Target, an Asp23/Gls24 family envelope stress response protein from Eubacteriales: MIKMENNNGEILISNEVLANIVGHAANECFGVAGMAHKSTADGIVALLKKDGYDKGVKVGATDDKLNIELHIVVTYGTPLQALCDSIIEKVKYQVEEMTGFEVGEITIYVDRMDV

Starting design, a 94-residue minibinder: GPPRAATEAERARFRAALRDFPSALEAVERLFDRPDLSLMLHLPEGGGIELIVDVARPSPADPPLRIVLRAAAEDGDPASAERQMRRRAEGLLQ

Computed backbone of the complex, before any changes:
Amino acid sequence: MIKMENNNGEILISNEVLANIVGHAANECFGVAGMAHKSTADGIVALLKKDGYDKGVKVGATDDKLNIELHIVVTYGTPLQALCDSIIEKVKYQVEEMTGFEVGEITIYVDRMDV
Amino acid sequence: GPPRAATEAERARFRAALRDFPSALEAVERLFDRPDLSLMLHLPEGGGIELIVDVARPSPADPPLRIVLRAAAEDGDPASAERQMRRRAEGLLQ
Repeated sequence: MIKMENNNGEILISNEVLANIVGHAANECFGVAGMAHKSTADGIVALLKKDGYDKGVKVGATDDKLNIELHIVVTYGTPLQALCDSIIEKVKYQVEEMTGFEVGEITIYVDRMDV
Repeated sequence: GPPRAATEAERARFRAALRDFPSALEAVERLFDRPDLSLMLHLPEGGGIELIVDVARPSPADPPLRIVLRAAAEDGDPASAERQMRRRAEGLLQ
């Protein structure tokens, strides 16, 4: 559960709900092939295309801001800085619109590039 | 601190750390002159390469952005990590 204050008191939203909002927003961006998930058993990075987007996202709170880690698989040839700018814009917009939480630092892990 | 171009000490450390990965180093070196990017190198156990990139934002109101380029040795092949890092670094140059 992530707890933050707003003008009306405290808001509680589950990490899973937040991670799903973030994961779906990232996957709307051109060049994202899906979310990345690294298995602890063998260390292989799997691609998540439809379900389990929250498994490629970690969220935390610092100083009343939501900090976000995204693990993605990128289509080879995608301009990475332009993609990441699009992801941060879309994630910030959708998180703040749907939850009222302010977005802090966003870290994007490019764990795999698919041809 | 805010992103800045790599110092000569940082460049020397990258060259030493990536000496066995010349094509990855060549791609990463092209990023050294980018004043909007601050680079940090991490060599995790297991033969991977991790490049941490802090990106200067156009406005102080924009959320801070960190891009982490991960390259892992596949099937125990260190050359796979080199190819992955080269490709990922080239993606930032576009």

The binder's third strand pairs with a target strand through backbone hydrogen bonds to the target's Ile106, Ile108 and Val110. Alongside runs a target helix bearing Leu80, Gln81, Cys84, Asp85, Ile88 and Lys92. The binder's third helix meets the start of that helix and the target loops around Tyr76 and Met113.

All structures and binding effects described here are computed, and none has been measured in a laboratory. Each trial makes one substitution in the working design, the best so far, which at first is the starting design.

## Trial 1: L92F

Binder Leu92 sits in the third helix. What does L92F do?

Result: The variant is expected to bind about as well as the working design, which stays unchanged. Leucine rests against target Gln81, and phenylalanine touches target Leu80 as well. The larger hydrophobic side chain appears to fit without adding a benefit.

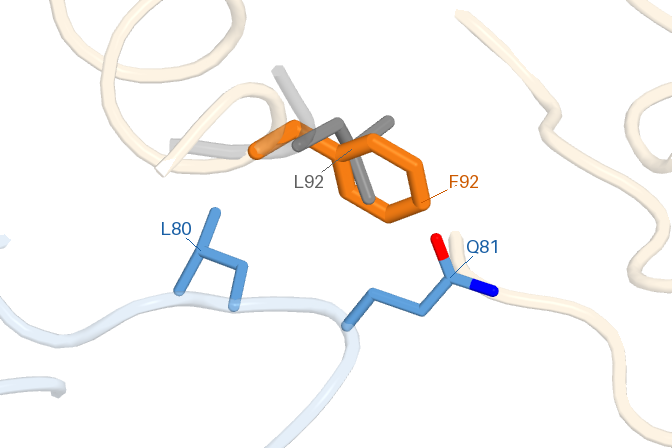
L92F beside target Leu80 and Gln81, with the old side chain in gray, the new one in orange and target residues in blue. Here and below, any dashes link polar atoms that lie close in one sampled model; the text goes by what most predictions agree on, which may be fewer bonds.

## Trial 2: L65W

How does L65W, on the binder's pairing strand, fare?

Result: A much weaker binder is expected, so Leu65 stays. Leucine nestles against target Ile88 and Ile108, whereas tryptophan trades Ile108 for Asp85. Binder Arg57 loses its salt bridge to target Asp85, and binder Pro63 and Leu92 lose contacts with the target helix. The ring is probably too bulky for this space.

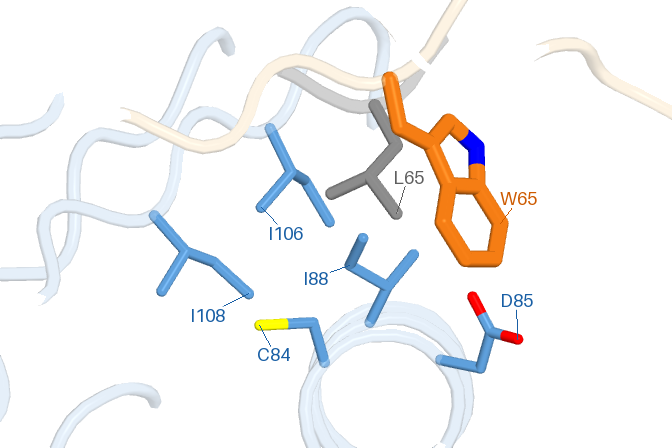
L65W with target Cys84, Asp85, Ile88, Ile106 and Ile108.

## Trial 3: P58K

What follows from P58K, in a binder loop?

Result: This is expected to be a stronger binder, and it becomes the working design. Neither proline nor lysine makes lasting contact with the target, so the contacts do not explain the gain.

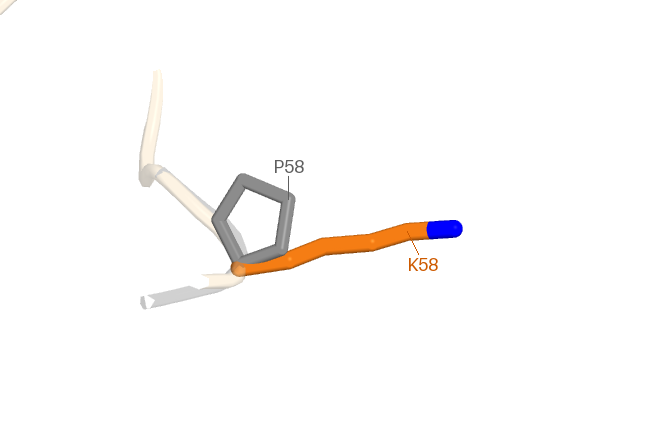
P58K, with no target residue near enough to be drawn.

## Trial 4: L69T

What happens when L69T puts threonine on the pairing strand?

Result: The variant is expected to be a far weaker binder and is set aside. Leucine lies against target Val110, which threonine only grazes. The binder's third helix gains hydrogen bonds, but binder Arg34, Pro64 and Leu65 lose contacts with target Gln81, Ile106 and Ile108, respectively. A short, polar side chain may seat the strand poorly.

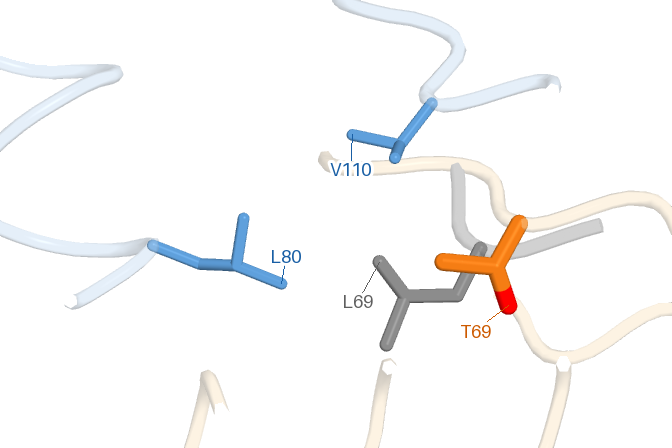
L69T near target Leu80 and Val110.

## Trial 5: L92M

How does the binder's third helix respond to L92M?

Result: Little change in binding is expected, and Leu92 remains. In the current working design, leucine touches target Leu80 and Gln81, while methionine keeps only Leu80. Like phenylalanine, it seems to supply enough hydrophobic bulk.

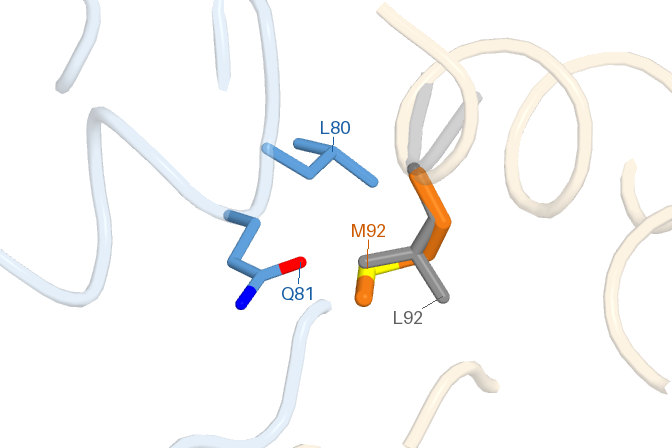
L92M beside target Leu80 and Gln81.

## Trial 6: L65N

What is the effect of L65N, which places an amide on the pairing strand?

Result: It is expected to give a much weaker binder and is dropped. Asparagine reaches target Ile88 but loses Ile108, and the salt bridge to target Asp85 passes from binder Arg57 to Lys58. Tryptophan also lost target Ile108, suggesting that this position needs a hydrophobic group shaped to meet both isoleucines.

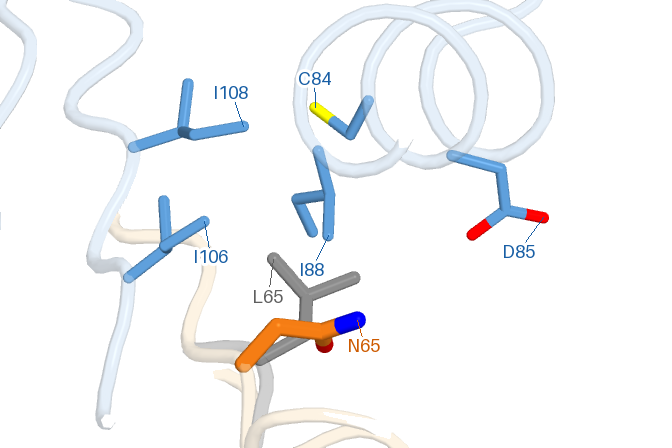
L65N with target Cys84, Asp85, Ile88, Ile106 and Ile108.

## Trial 7: R57M

R57M removes a charge from a binder loop. What follows?

Result: A weaker binder is expected, so Arg57 is retained. Methionine gives up the salt bridge to target Asp85 and leans on target Ile88. Binder Pro63 loses contact with target Ile88 and Lys92, and binder Pro64 loses its backbone bond to target Ile106. The cost may lie in these neighboring losses as well as the salt bridge.

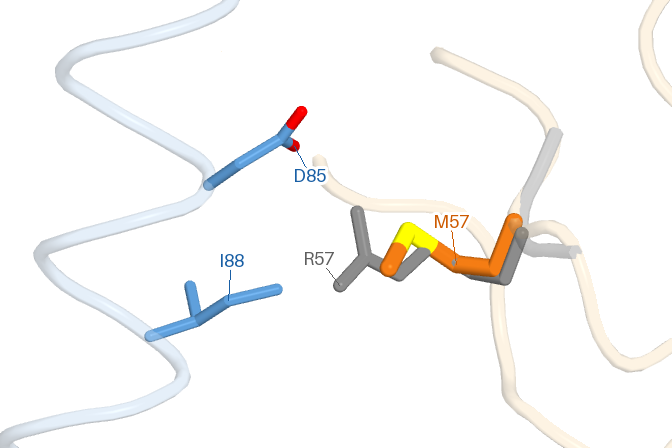
R57M near target Asp85 and Ile88.

## Trial 8: V68W

What does V68W do in the middle of the pairing strand?

Result: The variant is expected to be a weaker binder, and Val68 stays. Both residues touch target Tyr109 and form backbone bonds to target Ile108 and Val110. However, binder Arg57 parts from target Asp85, and binder Pro63 from target Ile88 and Lys92. Accommodating the ring may shift that binder loop.

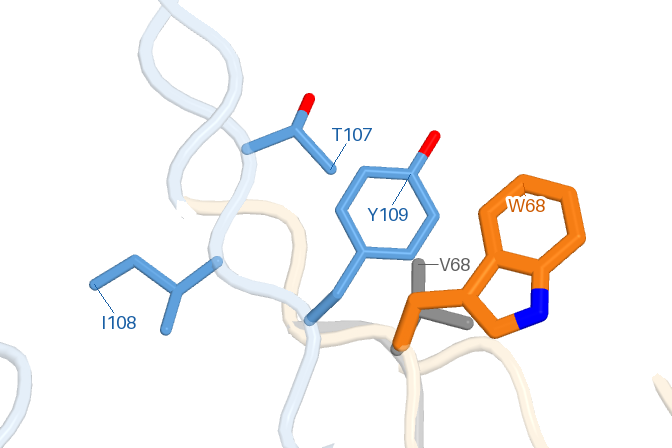
V68W alongside target Thr107, Ile108 and Tyr109.

## Trial 9: R70H

Further along the same strand, how does R70H fare?

Result: This substitution is expected to make a weaker binder and is not kept. Histidine preserves the backbone bond to target Val110 but loses arginine's contact with target Tyr109 and its salt bridge to Asp111. Being shorter and mostly uncharged, histidine probably cannot fill either role.

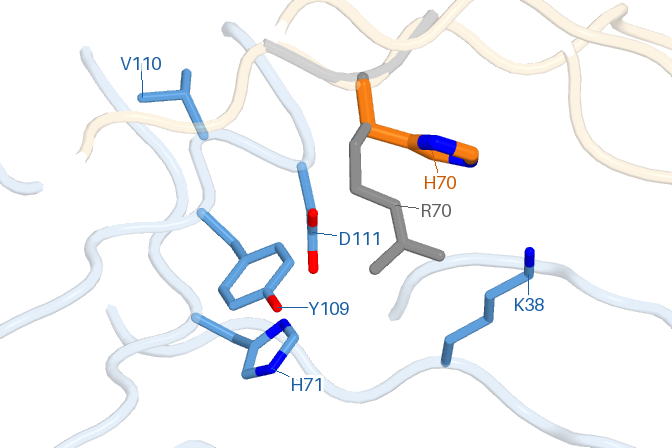
R70H with target Lys38, His71, Tyr109, Val110 and Asp111.

## Trial 10: L92A

What happens when L92A trims this helix side chain to a methyl group?

Result: A far weaker binder is expected, leaving the working design as it was. Alanine makes a backbone hydrogen bond to target Gln81 but lacks leucine's packing against Leu80 and Gln81. Binder Pro64 and Leu65 also lose contacts with target Ile106 and Ile108. Bulk here may help steady the wider interface.

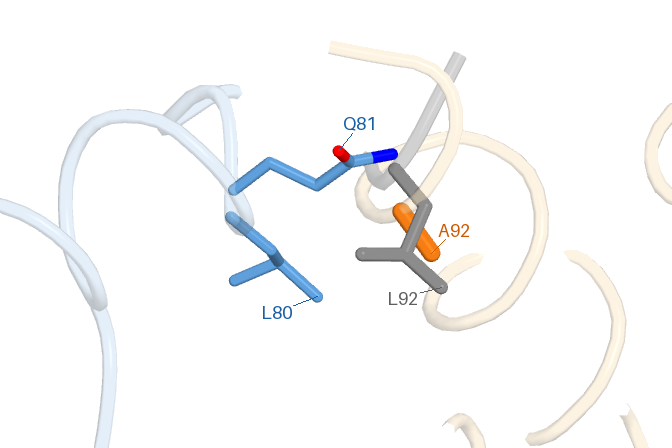
L92A beside target Leu80 and Gln81.

## Trial 11: L92Q

What about glutamine at that position, in L92Q?

Result: The variant is expected to be a much weaker binder and is discarded. Leucine sits against target Leu80 and Gln81, but with glutamine the binder cannot be placed reliably, so its contacts are unknown. Since the similarly sized methionine is tolerated, the position likely needs hydrophobic character as well as size.

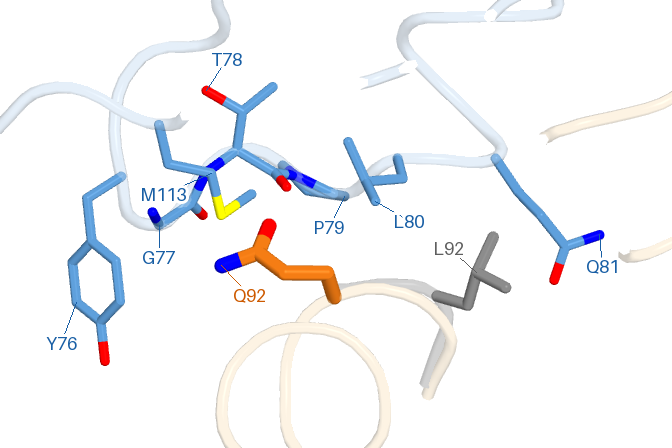
L92Q with target residues including Tyr76, Pro79, Leu80, Gln81 and Met113.

## Trial 12: A56R

A56R adds a positive charge to a binder loop. What is the effect?

Result: It is expected to yield a weaker binder, so Ala56 remains. Neither residue keeps in contact with the target. In the variant, binder Asp54 lies close to target Glu105, and repulsion between these acids is a possible indirect cause.

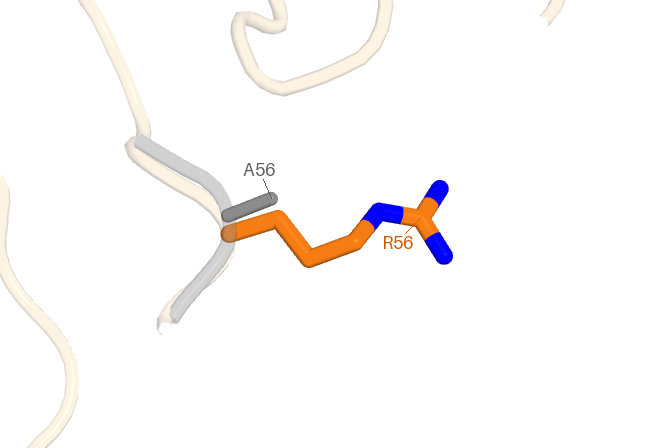
A56R, with no target residue close enough to show.

## Trial 13: L69M

How does the pairing strand take to methionine in L69M?

Result: A weaker binder is expected, and Leu69 is kept. Methionine only brushes target Leu80 and Val110. Target Val110 gains a hydrogen bond from binder Arg88 but loses its backbone pairing with binder Arg70. Together with L69T, this suggests that leucine's shape and hydrophobicity both matter against target Val110.

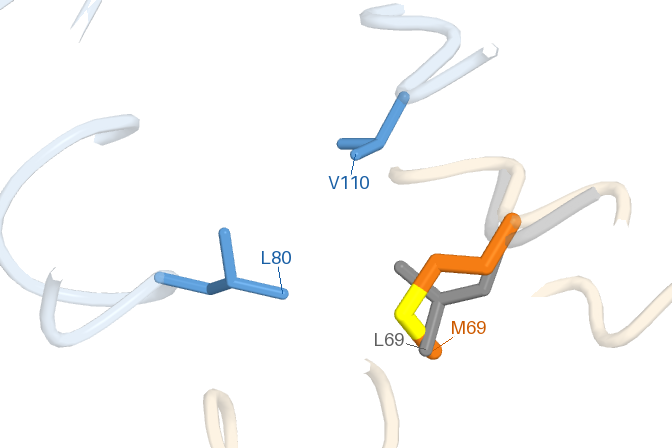
L69M near target Leu80 and Val110.

## Trial 14: R88Y

What does R88Y do in the binder's third helix?

Result: The variant is expected to be a much stronger binder and becomes the working design. Arginine touches only target Met113. Tyrosine fits against target Leu80, Val110, Arg112 and Met113 and hydrogen-bonds to the backbone of Val110 and Arg112. Binder Arg70 adds packing with target Asp111, and binder Gln84 bonds to the backbone of target Met113. The site seems to suit a ring that covers nonpolar surface while offering a hydroxyl to the backbone.

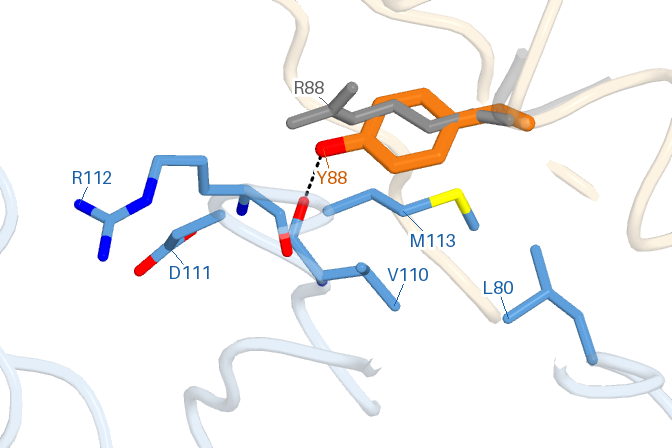
R88Y among target Leu80, Val110, Asp111, Arg112 and Met113.

## Trial 15: I67K

What follows when I67K puts lysine on the pairing strand?

Result: A far weaker binder is expected, so Ile67 stays. Both residues touch target Cys84. Although polar contacts form elsewhere, binder Tyr88 loses its hold on target Arg112, and binder Arg70 leaves target Tyr109. Placing a charge in largely nonpolar surroundings is the likely penalty.

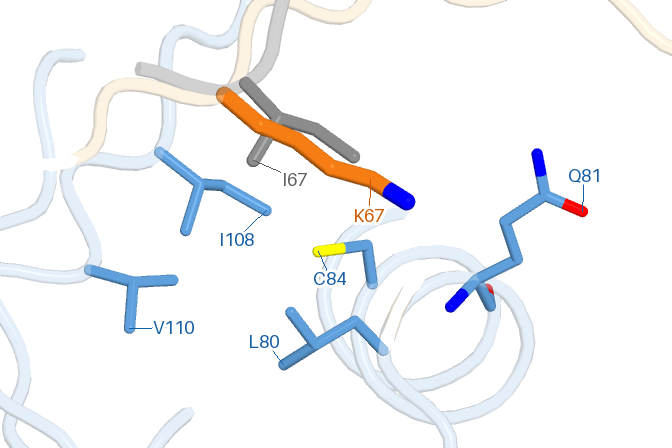
I67K with target Leu80, Gln81, Cys84, Ile108 and Val110.

## Trial 16: R57I

How does R57I, a branched hydrophobic substitution in the binder loop, fare?

Result: It is expected to leave binding about the same, and Arg57 remains. In this working design, arginine only skims target Asp85 and Ile88, and isoleucine makes no persistent contact. Unlike in R57M, there is no firm salt bridge to lose, which may explain the difference.

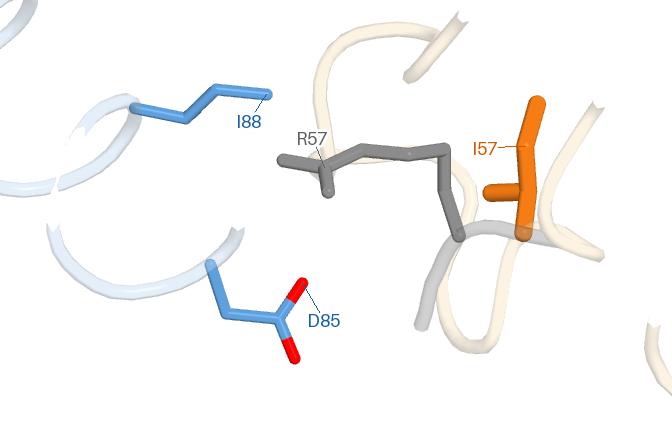
R57I near target Asp85 and Ile88.

## Trial 17: P64R

What does P64R do at the start of the pairing strand?

Result: This is expected to be a stronger binder, and the substitution is carried forward. Proline has no stable target contact in the working design. Arginine forms backbone bonds with target Gly104 and Ile106 and lies along target Glu105, making a salt bridge, while binder Pro63 gains contact with target Val103. Both the charge and the backbone NH, which proline lacks, plausibly contribute.

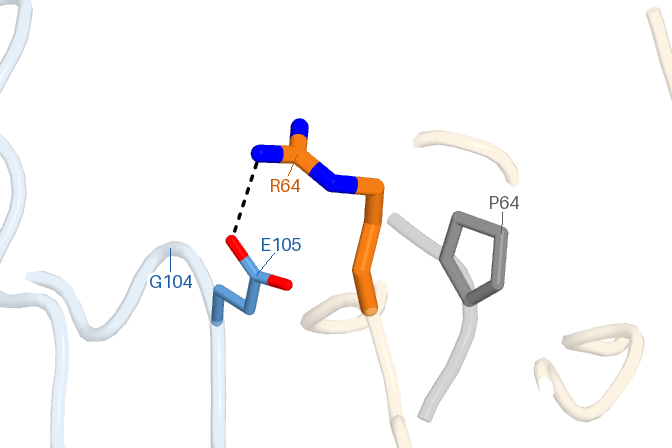
P64R near target Gly104 and Glu105, with the old binder laid onto the new pose.

## What the target wants

The best design overall carries P58K, P64R and R88Y and is expected to be a much stronger binder than the start, with a confidently predicted interface.

Final design: GPPRAATEAERARFRAALRDFPSALEAVERLFDRPDLSLMLHLPEGGGIELIVDVARKSPADPRLRIVLRAAAEDGDPASAERQMRRYAEGLLQ

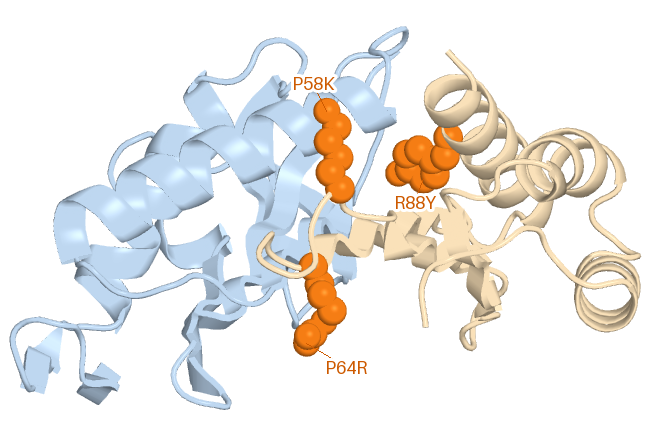
The whole final complex, with the target in pale blue, the binder in pale orange and side chains that differ from the start as orange spheres.

The predictions favor a binder strand that pairs with the target backbone from Gly104 to Val110. One face carries branched hydrophobic side chains: binder Leu65 against target Ile88 and Ile108, binder Ile67 against target Cys84, and binder Leu69 against target Val110. On the other face, binder Arg64 and Arg70 meet target Glu105 and Asp111, with a compact valine at position 68.

In the binder's third helix, they favor tyrosine at 88, for its packing and hydrogen bonds, and a sizeable hydrophobic residue at 92 against target Leu80, where leucine, methionine and phenylalanine fare similarly. In the binder loop, Lys58 is favored for reasons the contacts leave open, and Arg57 seems useful when it engages target Asp85.

The predictions argue against polar or charged residues on the strand's hydrophobic face, tryptophan at binder position 65 or 68, methionine at 69, histidine at 70, arginine at 56, and a small or polar side chain at 92.